# Shaping a minibinder against a putative endonuclease

The starting design is a 66-residue helical minibinder, and its target is a putative endonuclease from Gammaproteobacteria, or possibly one domain of it. The structures and all shifts in binding described here are computed, not measured.

Target: MEKEAACQWHLYVIEMANGALYTGITTDVERRLAEHRAGRGAKALRGKGPLQLVYQQAVGDRGEALRLEAGVKRLSAQGKRRWMAERRVKA

Starting design: SRRLKLLEEFEQALDDGYDALRDLLAEVVAKYPRDDERYKAYYALIMAGGKSIDEMMEKVRKLMAQ

Predicted structure:
């Protein structure tokens, strides 16, 4: 958690080279993606490149983002893809 | 340098700590409704852990900037 709880937090989903999905939160998606790509981010993403950002949304404060992330992390890969597709249709 | 490498290792360890706390939260959310006392207690521990990591990360990053 790189910023204060009152900052604007985003949820994002990264697709790994093998098709697996990683769910995370951050205050700055571009910076965090760069950290992951450089091998300075999540252990689970090391050596799993190329990494593709497949989903991003603004959430709110840190607590809201943590709760949403926890819910999305529970989903299977297929569940995550369905969850993301439902949100794109709403736009 | 050896100093910068050690600071980078600290930063990575703290980042791994955040990941672990978020995975624990996913387990808590899966097991308990939000109004359960166990949910509330575990959520509070997770948030406190995150805040401690925030403070340590700030110190590490200040040292890296020197």
């Amino acid at each position: 958690m790189e910023k204060e709880a009152a900052c604007q937090w985003h949820l994002y989903v990264i697709e790994m080279a093998n098709g697996a999905l990683y769910t995370g939160i951050t205050t700055d998606v571009e910076r965090r993606l760069a950290e992951h790509r450089a091998g300075r981010g999540a252990k689970a993403l090391r050596g799993k490149g190329p990494l593709q950002l497949v989903y991003q949304q603004a959430v709110g404060d840190r607590g809201e983002a943590l709760r949403l992330e926890a819910g999305v992390k529970r989903l299977s890969a297929q569940g995550k893809r369905r969850w993301m597709a439902e949100r794109r249709v709403k736009a | 340098s050896r100093r910068l490498k050690l600071l980078e290792e600290f930063e990575q360890a703290l980042d791994d700590g955040y990941d672990a706390l978020r995975d624990l939260l996913a387990e808590v959310v899966a097991k308990y409704p939000r109004d359960d006392e166990r949910y509330k207690a575990y959520y509070a521990l997770i948030m406190a852990g995150g805040k401690s990591i925030d403070e340590m990360m700030e110190k590490v990053r200040k040292l890296m900037a020197q």

The binder's first helix makes most of the contacts. Its Gln12, Asp15 and Asp16 meet target Arg32 and the loop region from Gly41 to Arg46, while its Tyr18 reaches target Met1. Further along, binder Arg22 and Asp23 pair with target Glu69 and Lys73, and binder Leu25, Ala26, Val29 and Ala30 lie along the target helix bearing Leu66, Ala70 and Arg74. From the binder's second helix, Met47 rests on target Leu66 and Asp54 pairs with target Arg62.

## Step 1: Tyr18His and Tyr43His

Bearing Tyr18His and Tyr43His, the binder is predicted to bind far less strongly, and it cannot be placed reliably. Its Tyr18 had rested on target Met1 and hydrogen-bonded to that backbone, while its Tyr43 grazed target Gly63 and Arg67. The smaller, more polar histidines may cover these surfaces poorly, but either could be responsible. The starting design stays.

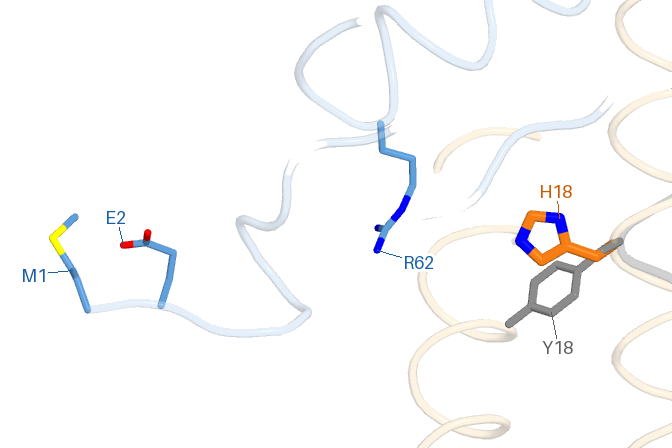
Tyr18His near target Met1, Glu2 and Arg62, with the old side chain gray, the new one orange and target residues blue. Here and below, any dashes link polar atoms that lie close in one sampled model; the text follows the consensus of the predictions, so the two can differ.

## Step 2: Asp19Glu

Asp19Glu, computed against the starting design, comes out positive for binding. The aspartate in the first helix only leaned on target Ala42. Glutamate keeps that contact and also lies against target Tyr22, hydrogen-bonding to it. The extra methylene probably supplies the reach, with no change of charge. This becomes the best design so far.

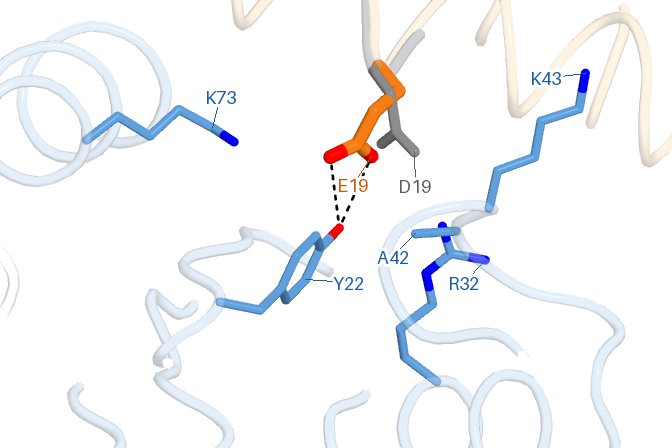
Asp19Glu with target Tyr22, Arg32, Ala42 and Lys43.

## Step 3: Tyr43Phe and Ala65Lys

After Tyr43Phe and Ala65Lys, predicted binding improves greatly. In the second helix, Phe43 gives up the tyrosine's hydrogen bond to target Arg67 and settles against that residue and Gly63. Nearby, binder Met47 gains contact with target Arg62 and Gly63. Position 65 has no lasting contact either way, so closer nonpolar packing is a plausible explanation, though the changes are not separated. Both carry forward.

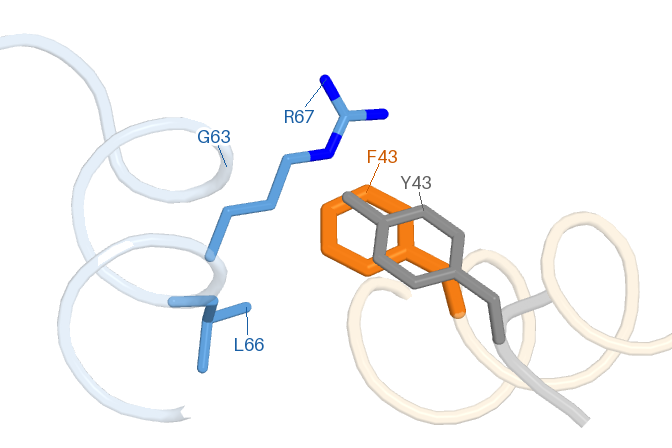
Tyr43Phe with target Gly63, Leu66 and Arg67.

## Step 4: Tyr18Glu

Tyr18Glu is expected to weaken the complex severely, and it leaves no trustworthy pose. In the best design so far, Tyr18 hydrogen-bonds to target Arg62. A glutamate might seem a natural partner for arginine, but it lacks the ring's reach and bulk and may put charge somewhere too sheltered. Tyrosine stays.

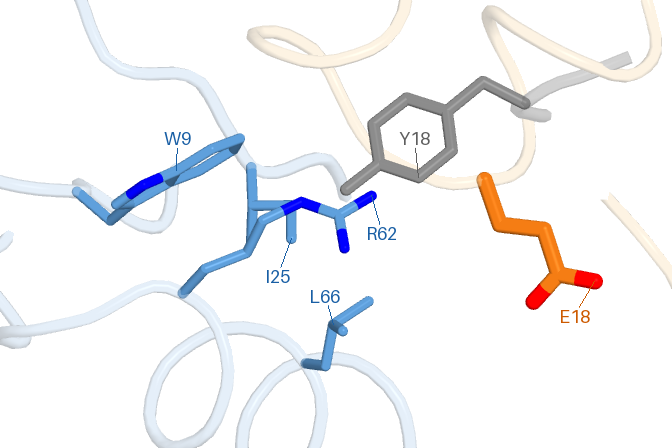
Tyr18Glu with target Trp9, Ile25, Arg62 and Leu66.

## Step 5: Tyr18Phe, Glu19Met, Val29Ile and Phe43Tyr

For the variant with Tyr18Phe, Glu19Met, Val29Ile and Phe43Tyr, the predicted result is a large loss, with the binder docked differently. Its Phe18 cannot hydrogen-bond to target Arg62 and lies on Leu66. Its Met19 loses glutamate's bonds to target Tyr22 and Arg32. Binder Ile29 leaves target Ala70 and Arg74, and binder Tyr43 moves onto that alanine. The lost polar bonds may have helped set the register. None of this is kept.

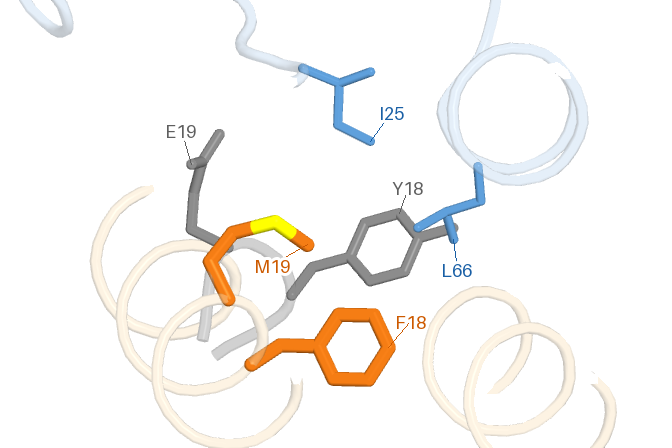
Glu19Met and Tyr18Phe with target Ile25 and Leu66, the old binder laid onto the new pose.

## Step 6: Asp16Glu, Ala30Ile, Phe43Met and Lys51Gln

With Asp16Glu, Ala30Ile, Phe43Met and Lys51Gln, the binder is modelled as binding much more weakly, in no dependable orientation. The changes disturb Asp16's salt bridge to target Lys43, Ala30's fit against target Arg74 and Phe43's seat on target Gly63 and Arg67. Binder Lys51 was peripheral. With no new contacts to read, the cause stays open, and the variant is dropped.

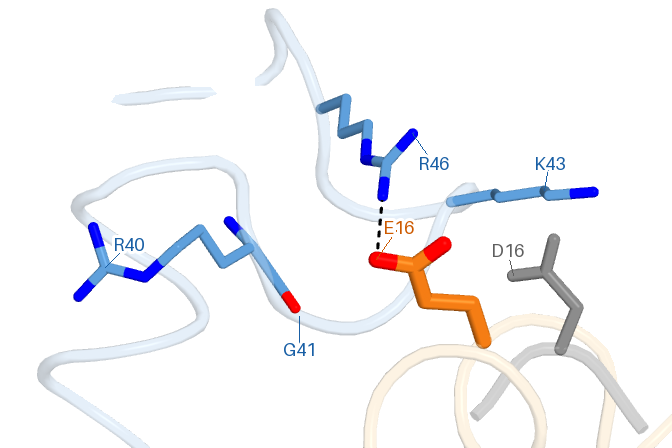
Asp16Glu with target Arg40, Gly41, Lys43 and Arg46.

## Step 7: Gln12Leu and Gly50Leu

Computed against the best design so far, Gln12Leu with Gly50Leu is about flat for binding. Leu12 trades glutamine's hydrogen bonds to the target's Gly41 backbone and Arg46 for packing against Arg40 and Arg46. Binder Leu50 covers target Leu66, where glycine had offered a backbone hydrogen bond to target Arg62. Binder Glu19 also loses its salt bridge to target Arg32. Added packing may offset the polar losses, and neither change is adopted.

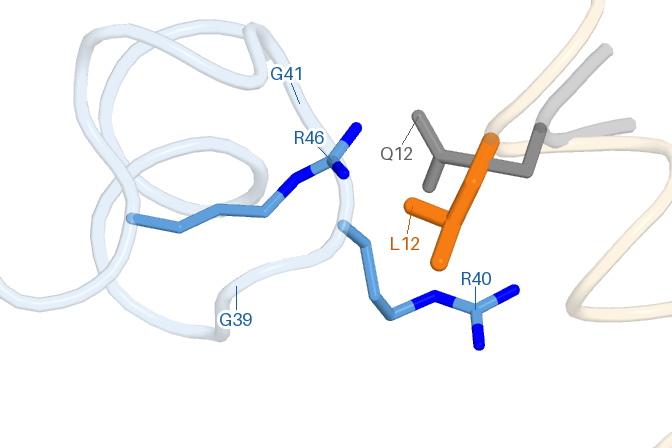
Gln12Leu with target Gly39, Arg40, Gly41 and Arg46.

## Step 8: Glu11Gln, Asp15Lys, Ala30His and Glu58Leu

Following Glu11Gln, Asp15Lys, Ala30His and Glu58Leu, predicted binding deteriorates sharply and the pose shifts. Asp15 had a salt bridge to target Arg32, whereas Lys15 puts positive charge near target Arg40. Binder Gln12 and Asp16 lose their polar bonds too. Binder His30 gains a hydrogen bond to the target's Lys73 backbone, and positions 11 and 58 contribute little. The charge reversal is the likeliest culprit, and the set is discarded.

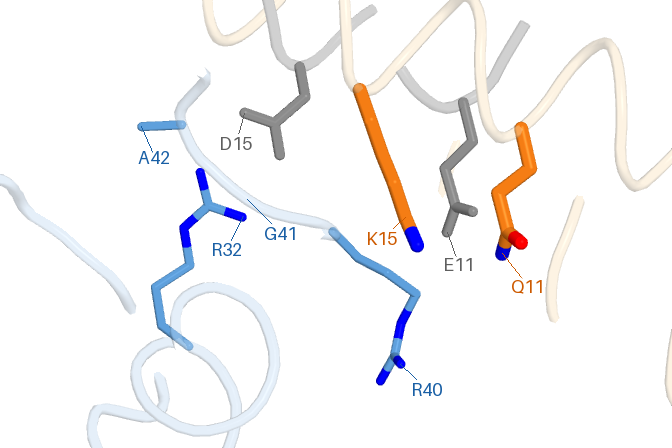
Asp15Lys and Glu11Gln with target Arg32, Arg40, Gly41 and Ala42.

## Step 9: Gln12Leu

On its own, Gln12Leu is expected to weaken the complex greatly, and the docking becomes uncertain. Leucine cannot replace the amide's hydrogen bonds to target Gly41 and Arg46. Since the same change is tolerated in step 7, Leu50 may have been compensating there. Gln12 stays.

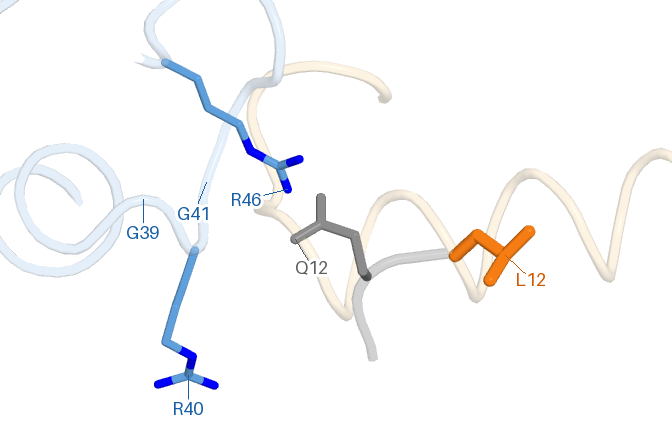
Gln12Leu with target Gly39, Arg40, Gly41 and Arg46, the variant laid onto the earlier design's pose.

## Step 10: Leu25Phe, Arg34Glu, Gly50Leu and Arg61Gln

Taking Leu25Phe, Arg34Glu, Gly50Leu and Arg61Gln together, the predicted result is a gain. Phe25 keeps leucine's contacts with target Leu66 and Ala70 and extends to Arg67, while binder Leu50 lies against target Arg62. Replacing the binder's loop residue Arg34 and its Arg61 removes like charges near target Arg67 and Arg31, although the latter change also costs a salt bridge to target Glu35. Fuller packing and less repulsion could both contribute. All four enter the best design so far.

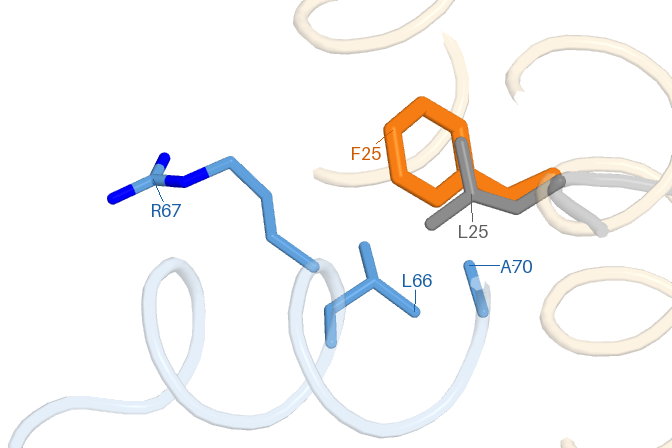
Leu25Phe with target Leu66, Arg67 and Ala70.

## Step 11: Met47Glu

Carrying Met47Glu, the binder is predicted to bind less strongly. Methionine spread across target Arg62, Gly63 and Leu66. Glutamate forms a salt bridge with that arginine but gives up the packing, and binder Phe43 loses contact with target Arg67. An ion pair apparently does not repay the lost nonpolar cover, so Met47 remains.

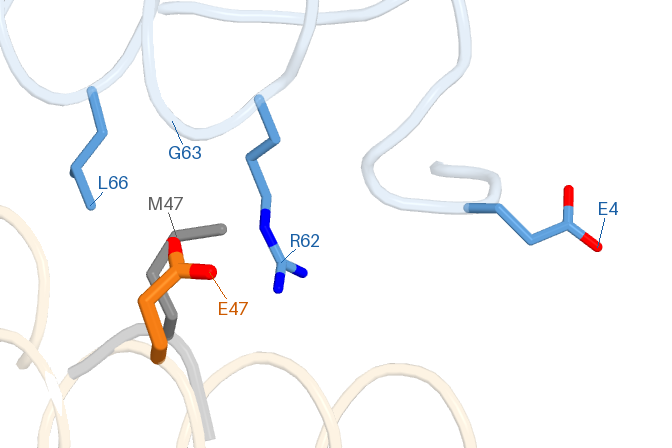
Met47Glu with target Arg62, Gly63 and Leu66.

## Step 12: Leu50Tyr

The computed outcome of Leu50Tyr is negative for binding. Tyrosine reaches target Leu66 as well as Arg62, but binder Phe43 loses its contact with the former and binder Met47 with the latter. The ring probably crowds out neighbours that already cover this patch. Leucine is retained.

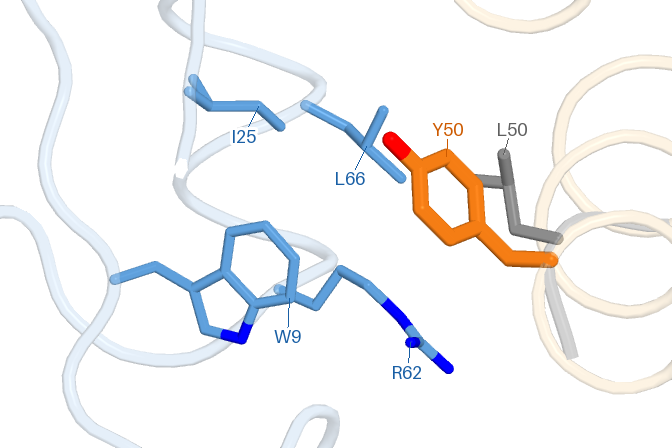
Leu50Tyr with target Trp9, Ile25, Arg62 and Leu66.

## Step 13: Arg22Asp and Glu34Asp

After Arg22Asp and Glu34Asp, predicted binding falls steeply. Arg22 lay across target Ile25, Leu66 and Glu69, hydrogen-bonding to Tyr22 and forming a salt bridge with Glu69. The short aspartate pairs with target Lys73 but loses all of that and faces Glu69 with like charge. Binder position 34 was only in glancing contact, so losing the arginine probably dominates. Both changes are rejected.

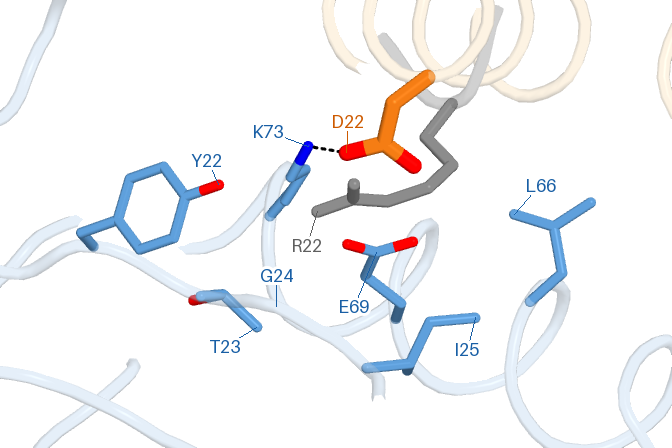
Arg22Asp with target Tyr22, Ile25, Leu66, Glu69 and Lys73.

## Step 14: Asp16Trp, Arg22Trp, Phe25Ser and Glu58Gln

The combination of Asp16Trp, Arg22Trp, Phe25Ser and Glu58Gln is expected to weaken the complex drastically, and no credible pose emerges. The tryptophans cannot form the salt bridges to target Lys43 and Glu69, and serine is too small to cover target Leu66, Arg67 and Ala70. Any of these could suffice, while binder Glu58 only brushed target Lys3. Nothing carries forward.

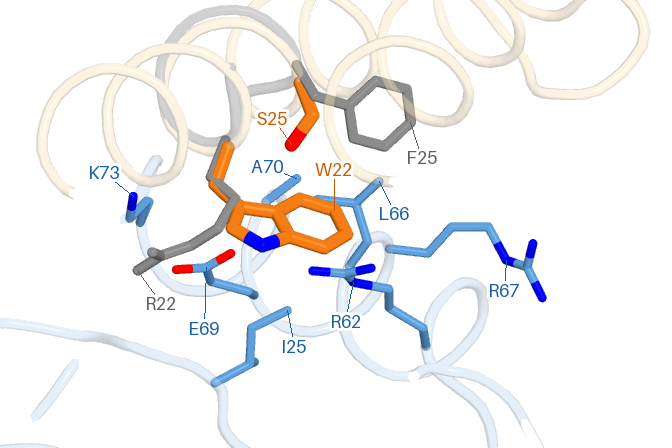
Arg22Trp and Phe25Ser with target Ile25, Leu66, Arg67, Glu69 and Ala70, the variant laid onto the earlier design's pose.

## Step 15: Ala30Lys, Glu34Gln, Phe43His and Glu58Asp

For Ala30Lys, Glu34Gln, Phe43His and Glu58Asp together, the computed result is a heavy loss. His43 only skims target Leu66 and Arg67, where phenylalanine sat firmly. Binder Lys30 brings a positive side chain to target Arg74 and loses alanine's close fit. Binder positions 34 and 58 remain marginal. The grip on the target helix seems to loosen at both ends, and the variant is set aside.

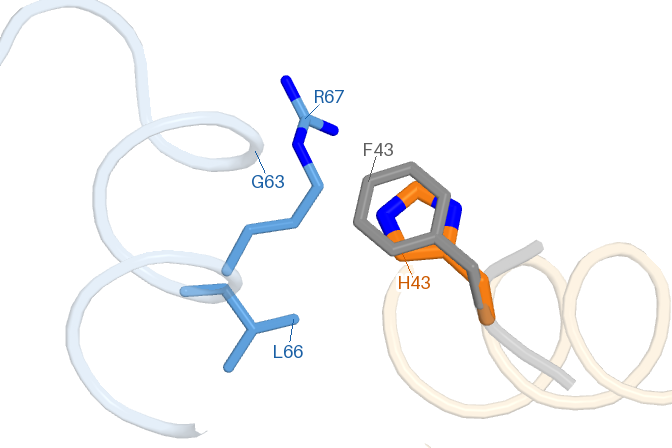
Phe43His with target Gly63, Leu66 and Arg67.

## Step 16: Tyr18Phe and Phe43Val

Bearing Tyr18Phe and Phe43Val, the binder is predicted to bind far more weakly. Valine no longer reaches target Gly63, Leu66 or Arg67, and binder Val29 lifts off target Ala70 and Arg74. Binder position 18 makes only light contacts with either ring. The lost bulk at 43 is the more visible explanation, though the missing hydroxyl may matter too. Neither change stays.

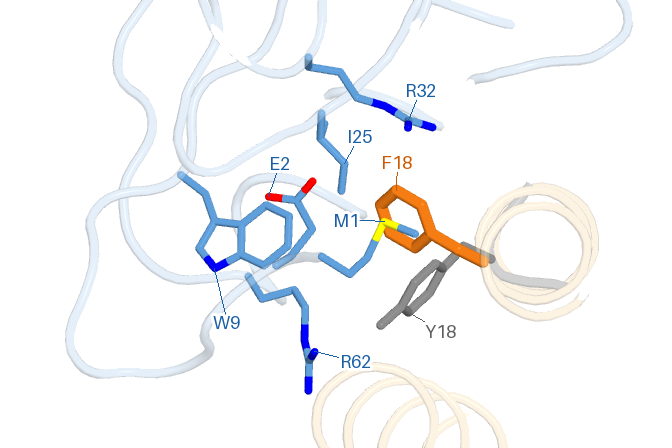
Tyr18Phe with target Glu2, Trp9, Ile25, Arg32 and Arg62.

## Step 17: Asp15Met, Asp16Tyr, Tyr18His and Glu58Val

Computed against the best design so far, Asp15Met, Asp16Tyr, Tyr18His and Glu58Val are strongly negative for binding. The aspartates' salt bridges to target Arg32 and Lys43 vanish, with Met15 leaning on target Arg40 and Tyr16 finding no steady partner. Binder Gln12 and Glu19 lose polar bonds as well, while binder His18 and Val58 scarcely engage. This suggests that the polar contacts support one another. The set is dropped.

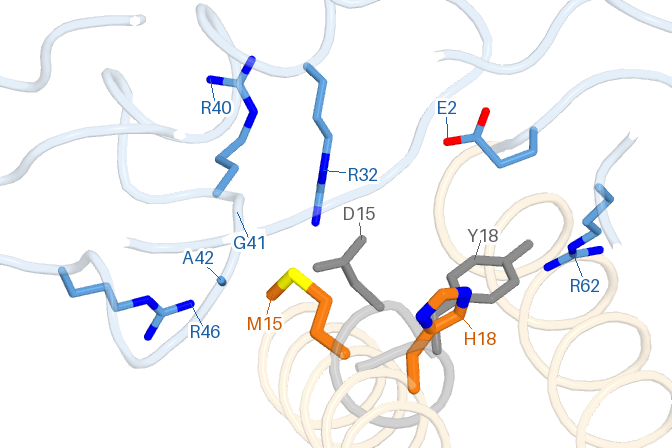
Asp15Met and Tyr18His with target Glu2, Arg32, Arg40 and Arg62.

## Step 18: Asp16Asn, Phe25Tyr, Val29Trp and Glu34Gln

With Asp16Asn, Phe25Tyr, Val29Trp and Glu34Gln, predicted binding deteriorates markedly. Neutral Asn16 loses the salt bridge to target Lys43. Binder Tyr25 keeps phenylalanine's contacts, binder Gln34 stays marginal, and binder Trp29 adds contact with target Gly71. However, binder Ala26 leaves target Lys73 and binder Phe43 leaves target Leu66. The tryptophan may wedge the helices apart, compounding the lost charge. None is adopted.

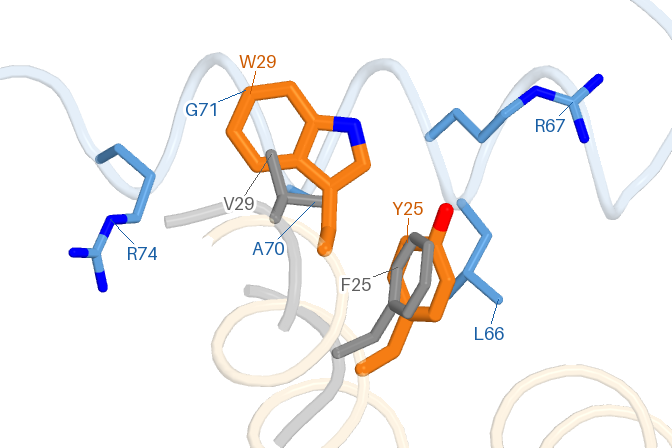
Phe25Tyr and Val29Trp with target Leu66, Arg67, Ala70, Gly71 and Arg74.

## Step 19: Glu58Asn

Glu58Asn is expected to leave the complex essentially unchanged. Glutamate brushed target Lys3 and asparagine brushes target Met1, as suits a tolerant position at the rim. Glu58 is kept.

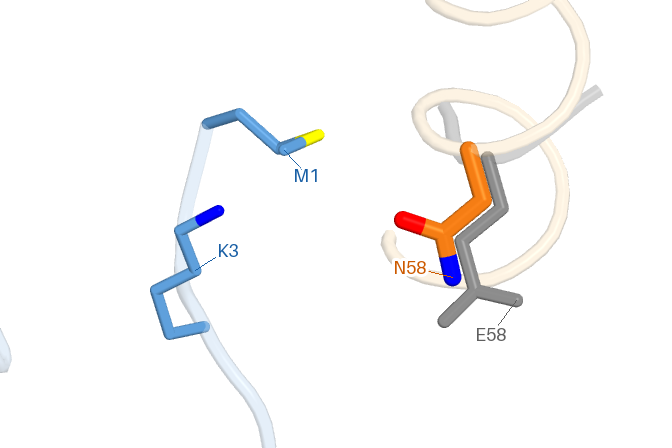
Glu58Asn with target Met1 and Lys3.

## What this target wants from a binder

The best design overall comes from step 10. It carries Asp19Glu, Leu25Phe, Arg34Glu, Tyr43Phe, Gly50Leu, Arg61Gln and Ala65Lys, has a confidently modelled interface, and is predicted to bind far better than the starting design.

Final design: SRRLKLLEEFEQALDDGYEALRDLFAEVVAKYPEDDERYKAYFALIMAGLKSIDEMMEKVQKLMKQ

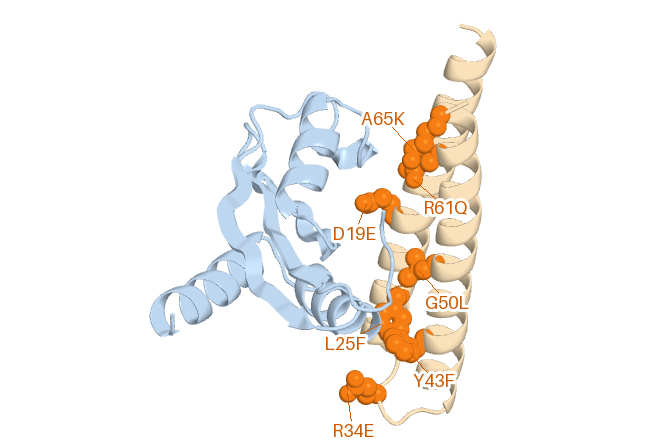
The whole final complex, target pale blue and binder pale orange, with side chains that differ from the start as orange spheres.

The predictions favor a polar, acidic stretch on the binder's first helix: Gln12 for target Gly41 and Arg46, Asp15 for target Arg32, Asp16 for target Lys43, and the longer Glu19 for target Tyr22 and Arg32. Binder Arg22 supplies a long, positive side chain for target Glu69, and binder Asp23 and Asp54 pair with target Lys73 and Arg62. Binder Tyr18 is best left alone, although its light final contacts do not explain why.

Along the target helix from Arg62 to Arg74, the predictions favor nonpolar side chains of matched size: phenylalanine at binder positions 25 and 43, methionine at 47, leucine at 50, and small residues at 26, 29 and 30. Several of these preferences rest on grouped changes. The models argue against stripping the acidic stretch, placing positive charges beside the target's arginines, trading nonpolar cover for a salt bridge, and adding bulk that displaces well-seated neighbours.